Mutational analysis of a helical minibinder against 5'-deoxynucleotidase

The starting design is an 83-residue minibinder that lays two helices across the surface of its target, 5'-deoxynucleotidase. All complexes described here are computed models, and the binding outcomes are predictions drawn from them rather than measurements.

Target sequence: MSNLNQAVDFIKEIEKLKTVTRFNRTLDGRFENSAEHSWQCAIASMVLQEFYPEKLNIEKVITMLLIHDLGEIYAGDTWAFDDKNKVHSHDRELESINQTMSILPEEKYLNMKNAWLEFEKGQSFEARYARVIDALVPLINHLEVSEVNYNPDNISVDMVLEKKKFIKDESEELWKLTEELVKESVKKGLYL

Starting binder sequence: GDDGDSGSDAEKQAQVQALQQQKRAAHKAYRAIASAYGDAADEVVGKDPEVYKLLNKELQAVKKTYFAIILKLDKQIKQVRAQ

In silico complex, binder last:
Amino acid sequence: MSNLNQAVDFIKEIEKLKTVTRFNRTLDGRFENSAEHSWQCAIASMVLQEFYPEKLNIEKVITMLLIHDLGEIYAGDTWAFDDKNKVHSHDRELESINQTMSILPEEKYLNMKNAWLEFEKGQSFEARYARVIDALVPLINHLEVSEVNYNPDNISVDMVLEKKKFIKDESEELWKLTEELVKESVKKGLYL
Amino acid sequence: GDDGDSGSDAEKQAQVQALQQQKRAAHKAYRAIASAYGDAADEVVGKDPEVYKLLNKELQAVKKTYFAIILKLDKQIKQVRAQ
Repeated sequence: MSNLNQAVDFIKEIEKLKTVTRFNRTLDGRFENSAEHSWQCAIASMVLQEFYPEKLNIEKVITMLLIHDLGEIYAGDTWAFDDKNKVHSHDRELESINQTMSILPEEKYLNMKNAWLEFEKGQSFEARYARVIDALVPLINHLEVSEVNYNPDNISVDMVLEKKKFIKDESEELWKLTEELVKESVKKGLYL
Repeated sequence: GDDGDSGSDAEKQAQVQALQQQKRAAHKAYRAIASAYGDAADEVVGKDPEVYKLLNKELQAVKKTYFAIILKLDKQIKQVRAQ
């Protein structure tokens, strides 16, 4: 199989990410897919970079965000508050990553998998910033798109802050934004 | 106007409440299935990759059904409120 044929097969494979449905809504009322989530995160990272205190290789950040949910092609998206199914999500996603990325020639496969692993590990400044963006964008969207008083799971402010509090260690400005978004979300009836 | 066939405000409220109850029931059912899926997956993770893959596929199918039900009920609620 030629390298070009492998690239085309990979491009066909990642179309499947568009079919992975997330629990967040879009403005037109449908459920968001994982490809458009990844796209929006990549763009958000470009415009929020100045509010992160460390110098970043923005190309690495964008790369990680564009690929970070490729593991969901075969694993599916796991709801943020489904703690039981989150326990196994890394292993399910790693299996899916190996299945999807191994379509590529070995060097490209290993490079892309390493970028995914860097995001998952969350240790580099680029990965830490990318994880802030990944946590922040759904909060922004949920406030924007949800109907007043939409909270079918009775999610409390404390549950949200527990998932988002790591942002405080990453950026004071983005943490202040997070607190403001949560406050507005409570006013809209989205959290208890 | 001339829309005398609209339900009363009390009837519309009762219809919306019934539809919201159906959404809560669908949500509760999905949560129970997702929990049972997690338990089943624990038994096979790292041991039987084909069974593990099948379990995840079935959970994703259940999620799609759940999303479809919620979207249908949302549409019905909007239609009742608009009458």

On the first helix, His27 and Arg31 engage target Asp153, Arg31 also lies against target Trp79, and Ser35, Asp39 and Asp42 meet target Lys84 or His88. On the second, Asn56, Gln60 and Lys63 hydrogen-bond to the target backbone between Tyr74 and Asp77, while Phe67, Ile70 and Leu71 gather around target Phe31. Each candidate is built from and compared with the template, the best design so far.

The first candidate combines Tyr30Phe, Arg31Glu, Tyr52Phe and Asn56Val, and its predicted binding is impaired. No reliable binding geometry emerges. Glu31 could repel target Asp153, and valine cannot make the side-chain hydrogen bonds of Asn56, but neither effect is isolated.

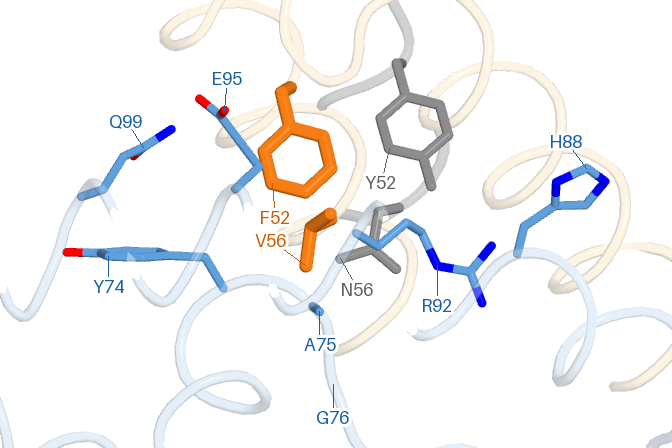
Asn56Val and Tyr52Phe near target Tyr74, Ala75 and Arg92, with old side chains gray, new ones orange and target residues blue. Throughout, dashed lines are the polar contacts of just the one model drawn; the discussion ignores those that don't recur across predictions.

Per the model, Arg31Lys, Phe67Lys, Ile70Gln and Val80Ile together probably leave recognition intact. Lys31 keeps the salt bridge to target Asp153 but loses target Trp79. Lys67 and Gln70 still cover target Phe31, and Lys67 adds hydrogen bonds, so gains may balance losses. Position 80 stays outside the interface.

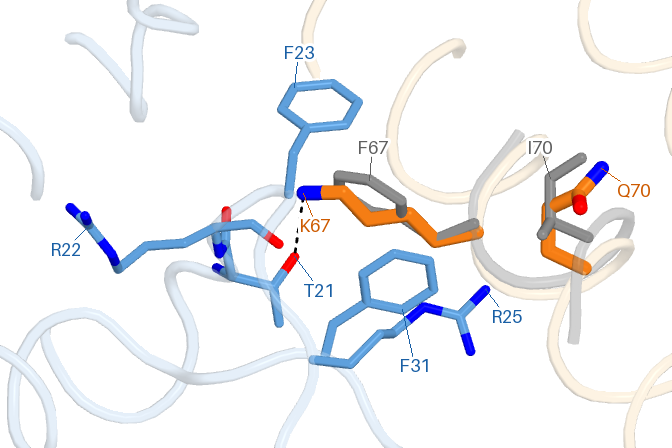
Phe67Lys and Ile70Gln beside target Thr21, Phe23 and Phe31.

With Ala34His, Ser35Glu, Asp39Val and Leu71Glu, computed binding is far weaker than the template's. The binder's placement becomes uncertain. Plausible costs are removing the charge that pairs with target Lys84 and putting a carboxylate against the nonpolar ring of target Phe31.

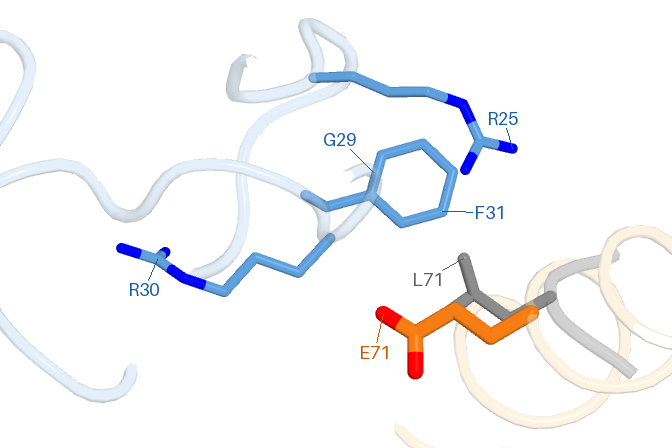
Leu71Glu beside target Arg25 and Phe31.

Predicted binding of the Ser35Asp, Pro49Lys, Glu50Lys and Lys53Phe candidate is essentially unchanged. Phe53 settles against target Tyr74, Glu95 and Gln99, whereas Asp35 gives up a hydrogen bond to target Lys84 and approaches the similarly charged target Asp82. The new lysines make little or no contact.

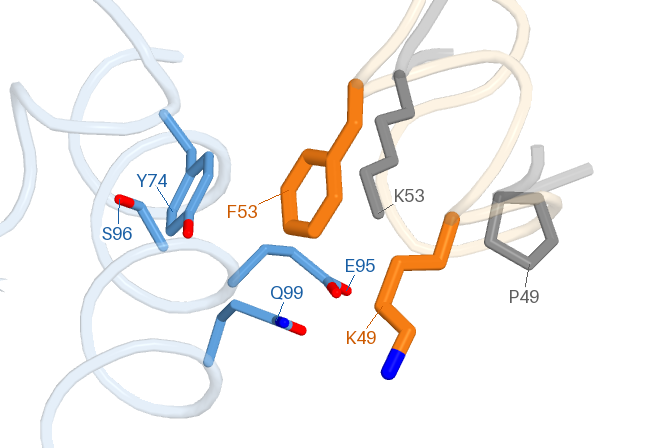
Lys53Phe and Pro49Lys near target Tyr74, Glu95 and Gln99.

Ala34Asn alone probably preserves recognition, according to the model. A backbone hydrogen bond to target Asn85 gives way to a hydrogen bond with target Asp82, apparently an even exchange.

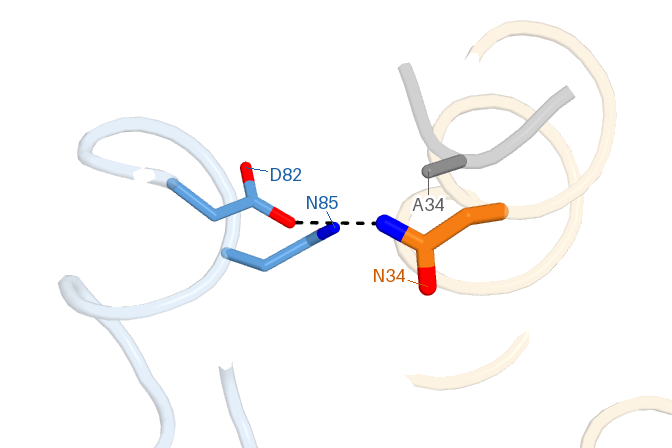
Ala34Asn with target Asp82 and Asn85.

The candidate carrying Arg31Leu, Asp42Gln, Asn56Val and Gln60Val is expected to bind more weakly than the template. Its complex is too uncertain to read, but the nonpolar replacements cannot reproduce the salt bridge to target Asp153 or the hydrogen bonds to the backbone around target Ala75.

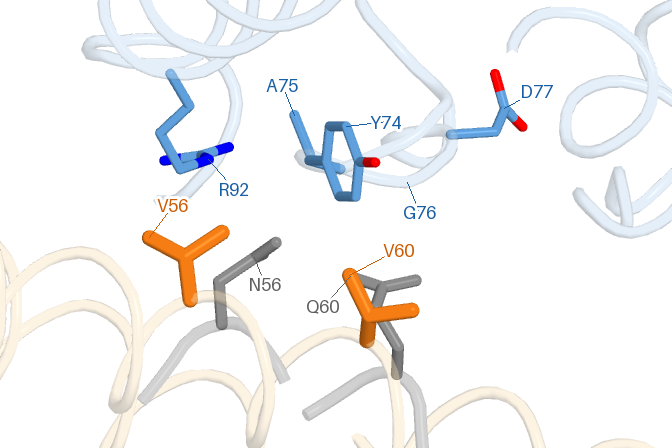
Asn56Val and Gln60Val along target Tyr74 to Asp77.

For Arg31Asn, Ala34Tyr, Asp42Glu and Lys64Tyr, modeled binding is impaired. No dependable arrangement is found. Asparagine may be too short to reach target Trp79 and Asp153 as Arg31 does, although the other mutations could also contribute.

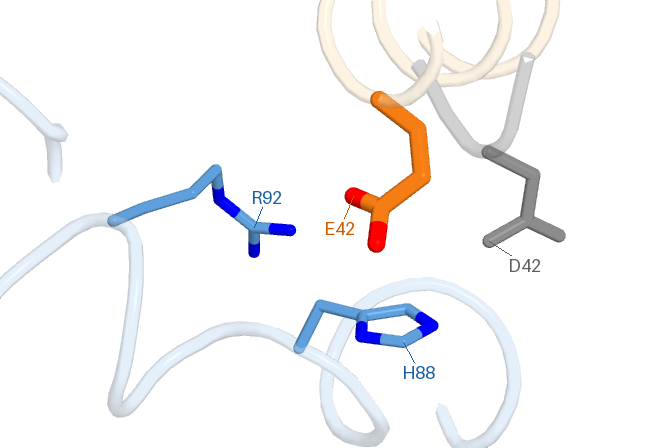
Asp42Glu near target His88 and Arg92.

The model suggests that Ser35Ala, Asp42Ala, Tyr52Glu and Tyr66Gln leave recognition about the same. Hydrogen bonds to target Lys84 and His88 disappear and contact with target Arg92 fades, while binder Lys53 gains contact with target Glu95. The lost bonds seem dispensable in this setting.

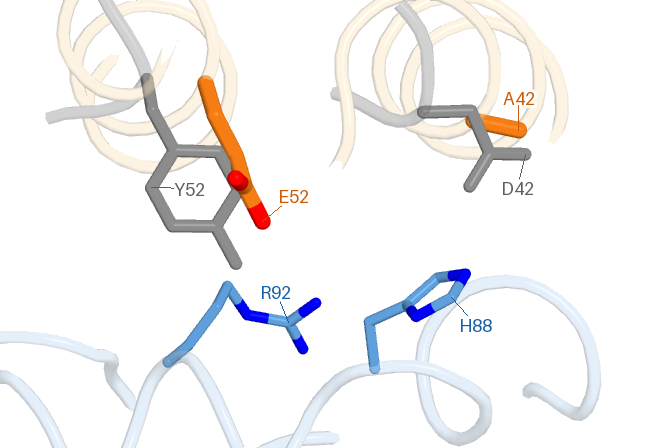
Tyr52Glu and Asp42Ala near target His88 and Arg92.

Phe67Lys on its own gives predicted binding on par with the template's. Like the ring it replaces, lysine lies against target Thr21, Phe23 and Phe31, presumably through its hydrocarbon stem. It also hydrogen-bonds to target Thr21 and the Arg22 backbone, while binder Lys63 loses contact with target Phe23. Position 67 evidently need not be aromatic.

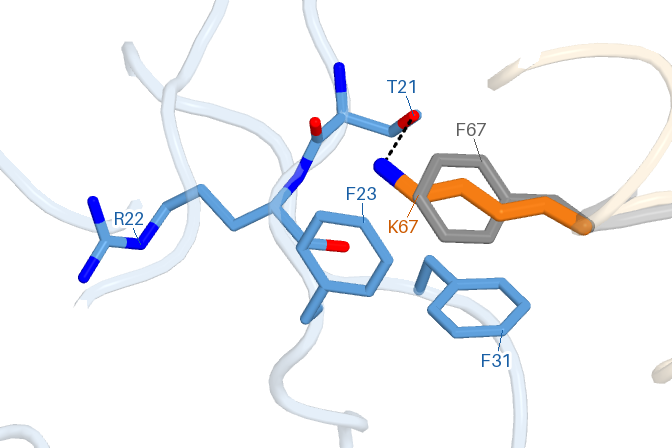
Phe67Lys among target Thr21, Arg22, Phe23 and Phe31.

In the Asp42Ser, Lys53His, Gln60Tyr and Phe67Asn candidate, computed binding is severely impaired. With no trustworthy placement, the causes are conjectural. Tyrosine may be too bulky where Gln60 meets target Ala75 and Gly76, and asparagine too short to cover the target's two phenylalanines.

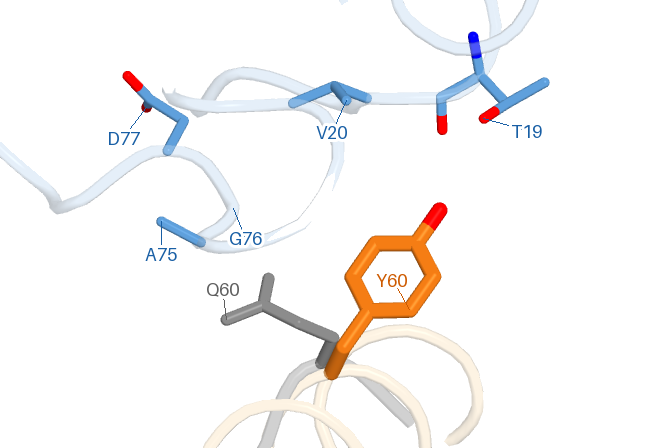
Gln60Tyr, overlaid on the template's pose, near target Ala75, Gly76 and Asp77.

Per the model, Gly38Ser, Gln60Ser, Leu71Phe and Lys78Arg probably impair recognition greatly. The binding geometry is again unresolved. Serine may fall short of the target Ala75 backbone, and phenylalanine may fit against target Phe31 less well than leucine.

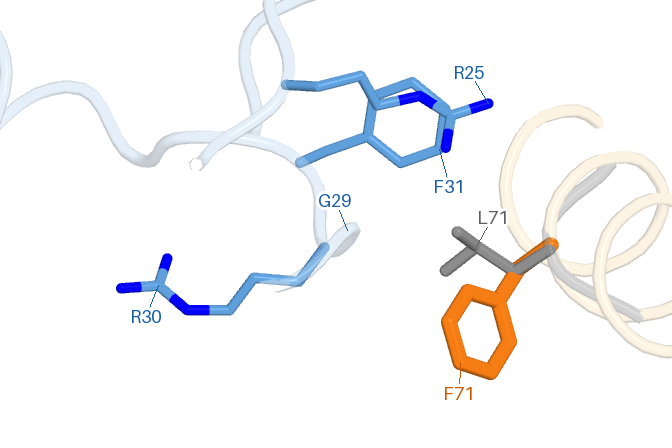
Leu71Phe, overlaid on the template's pose, near target Arg25 and Phe31.

With Lys53Phe alone, predicted binding is stronger than the template's. Lysine only grazes target Gln99, whereas phenylalanine rests against target Arg92 and Glu95. The ring probably exploits the nonpolar stems of these charged side chains, a benefit that is not apparent in the earlier combination. This candidate becomes the template.

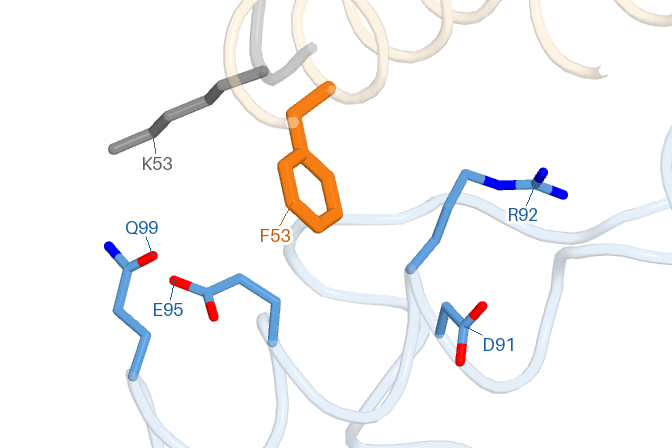
Lys53Phe near target Arg92, Glu95 and Gln99.

Modeled binding of the Arg31Lys candidate is impaired. The salt bridge to target Asp153 survives, but contact with target Trp79 does not, suggesting that arginine's flat guanidinium group suits the indole ring. Other contacts also shift, and the same mutation is tolerated in an earlier combination, so its cost may depend on context.

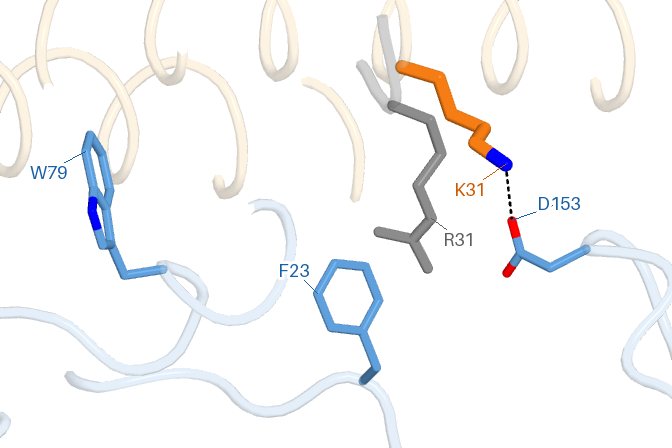
Arg31Lys with target Phe23, Trp79 and Asp153.

According to the model, Ser35Tyr, Asp39Gln, Val45Thr and Gln60Asn probably weaken recognition. Gln39 forfeits the salt bridge to target Lys84, and the shorter Asn60 loses the hydrogen bond to the target Ala75 backbone. New contacts, including those of Thr45 with target Asp91 and Arg92, apparently do not compensate.

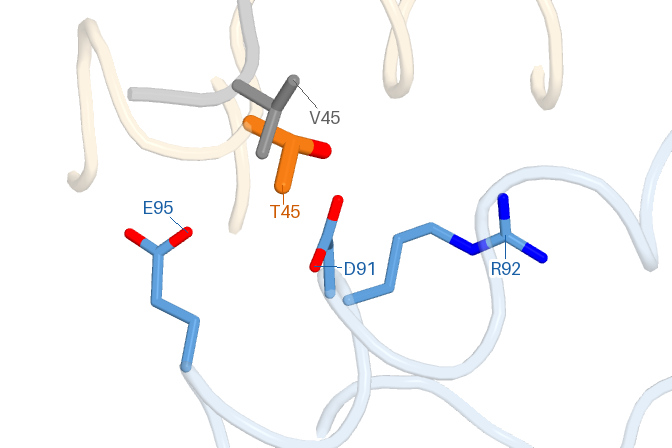
Val45Thr near target Asp91, Arg92 and Glu95, with the old binder overlaid on the new pose.

The Ser35Asp, Glu50Lys, Tyr52Leu and Phe67Met candidate is expected to bind more strongly than the template. Position 52 trades target His88 for Glu95 while staying against Arg92, and binder Asp42 and Val45 gain contacts with that arginine. Met67 keeps the partners of Phe67, and Lys50 has none. A closer fit around target Arg92 may outweigh placing Asp35 near target Asp82, though no single mutation can be credited. All four carry forward.

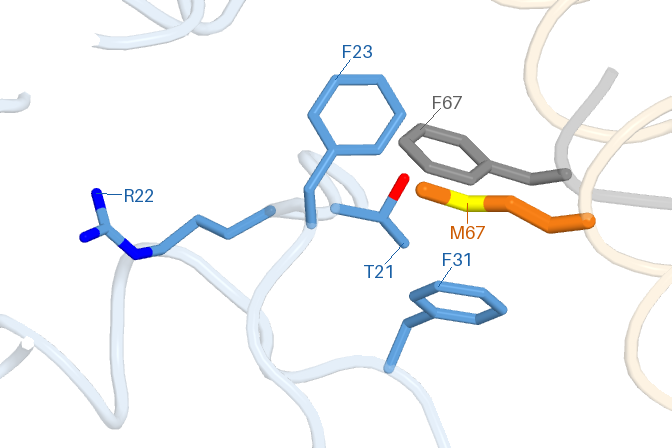
Phe67Met among target Thr21, Phe23 and Phe31.

For Gln20Arg, Leu54Ala, Asn56Met and Ile70Asp, predicted binding is improved. Asp70 stays against target Phe31 and adds a salt bridge to target Arg25. Met56 gives up hydrogen bonds to the target backbone but still rests on target Ala75, Arg20 brushes the target loop around Tyr150, and Ala54 makes no lasting contact. Binder His27 gains target Trp79, while Arg31 loses its salt bridge. The new charge pair plausibly helps but is not tested alone. All four mutations enter the template.

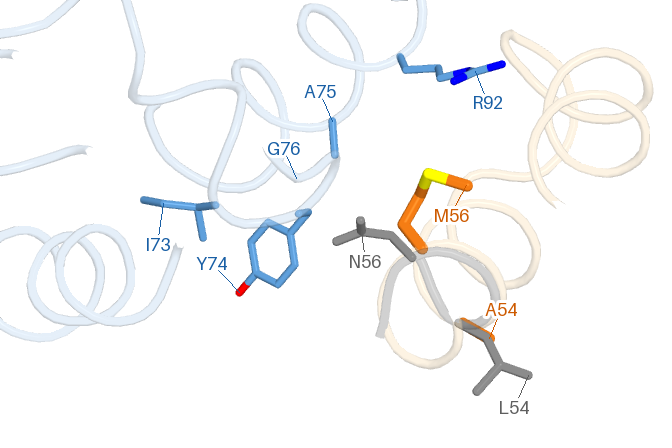
Asn56Met and Leu54Ala with target Tyr74, Ala75 and Arg92.

The model indicates that Arg24Thr, His27Glu, Val45Lys and Pro49Lys probably impair recognition. Glu27 replaces a hydrogen bond to target Asp153 with a likely repulsion and loses target Trp79. This may outweigh the new salt bridge from Lys45 to target Asp91 and the hydrogen bond from Lys49 to target Gln99.

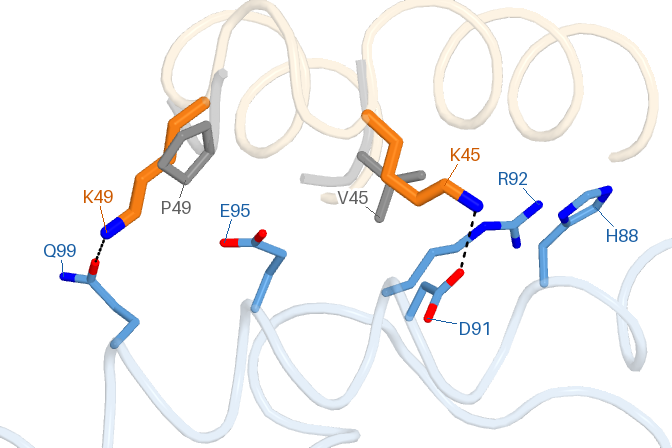
Val45Lys and Pro49Lys near target Asp91, Glu95 and Gln99.

The best design carries Gln20Arg, Ser35Asp, Glu50Lys, Tyr52Leu, Lys53Phe, Leu54Ala, Asn56Met, Phe67Met and Ile70Asp. It is predicted to bind far better than the starting design, through a confidently modeled interface.

Final binder sequence: GDDGDSGSDAEKQAQVQALRQQKRAAHKAYRAIADAYGDAADEVVGKDPKVLFALMKELQAVKKTYMAIDLKLDKQIKQVRAQ

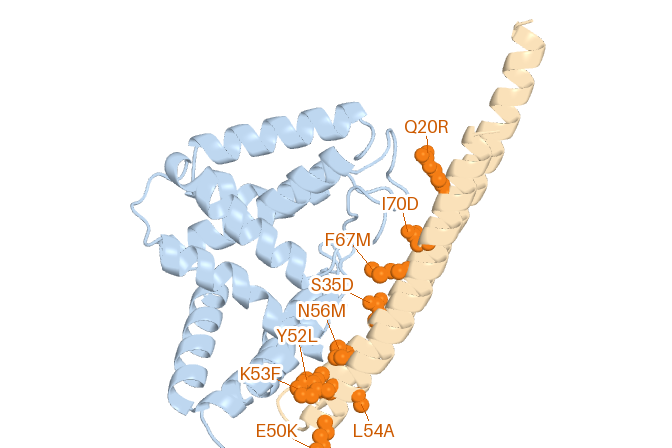
The final complex, with the target pale blue, the binder pale orange and mutated side chains as orange spheres.

The predictions favor a binder that lays nonpolar side chains against the target helix bearing Arg92 and Glu95. Binder Phe53 has the clearest support, with Leu52 beside it. The target's Phe23 and Phe31 patch accepts methionine, phenylalanine or lysine at binder position 67, accompanied by Leu71. Between these regions, the favored binder has Gln60 against target Gly76 and Met56 against target Ala75. Binder His27 and Arg31 cover target Trp79, and acidic residues meet the target's positive charges: Asp39 with target Lys84, Asp42 with target Arg92, and Asp70 and Asp74 with target Arg25.

The predictions disfavor shortening binder Arg31 or placing an acid at binder position 27 or 31, near target Asp153. They also argue for retaining Gln60 and Leu71, since every candidate replacing either fares worse, although always alongside other mutations.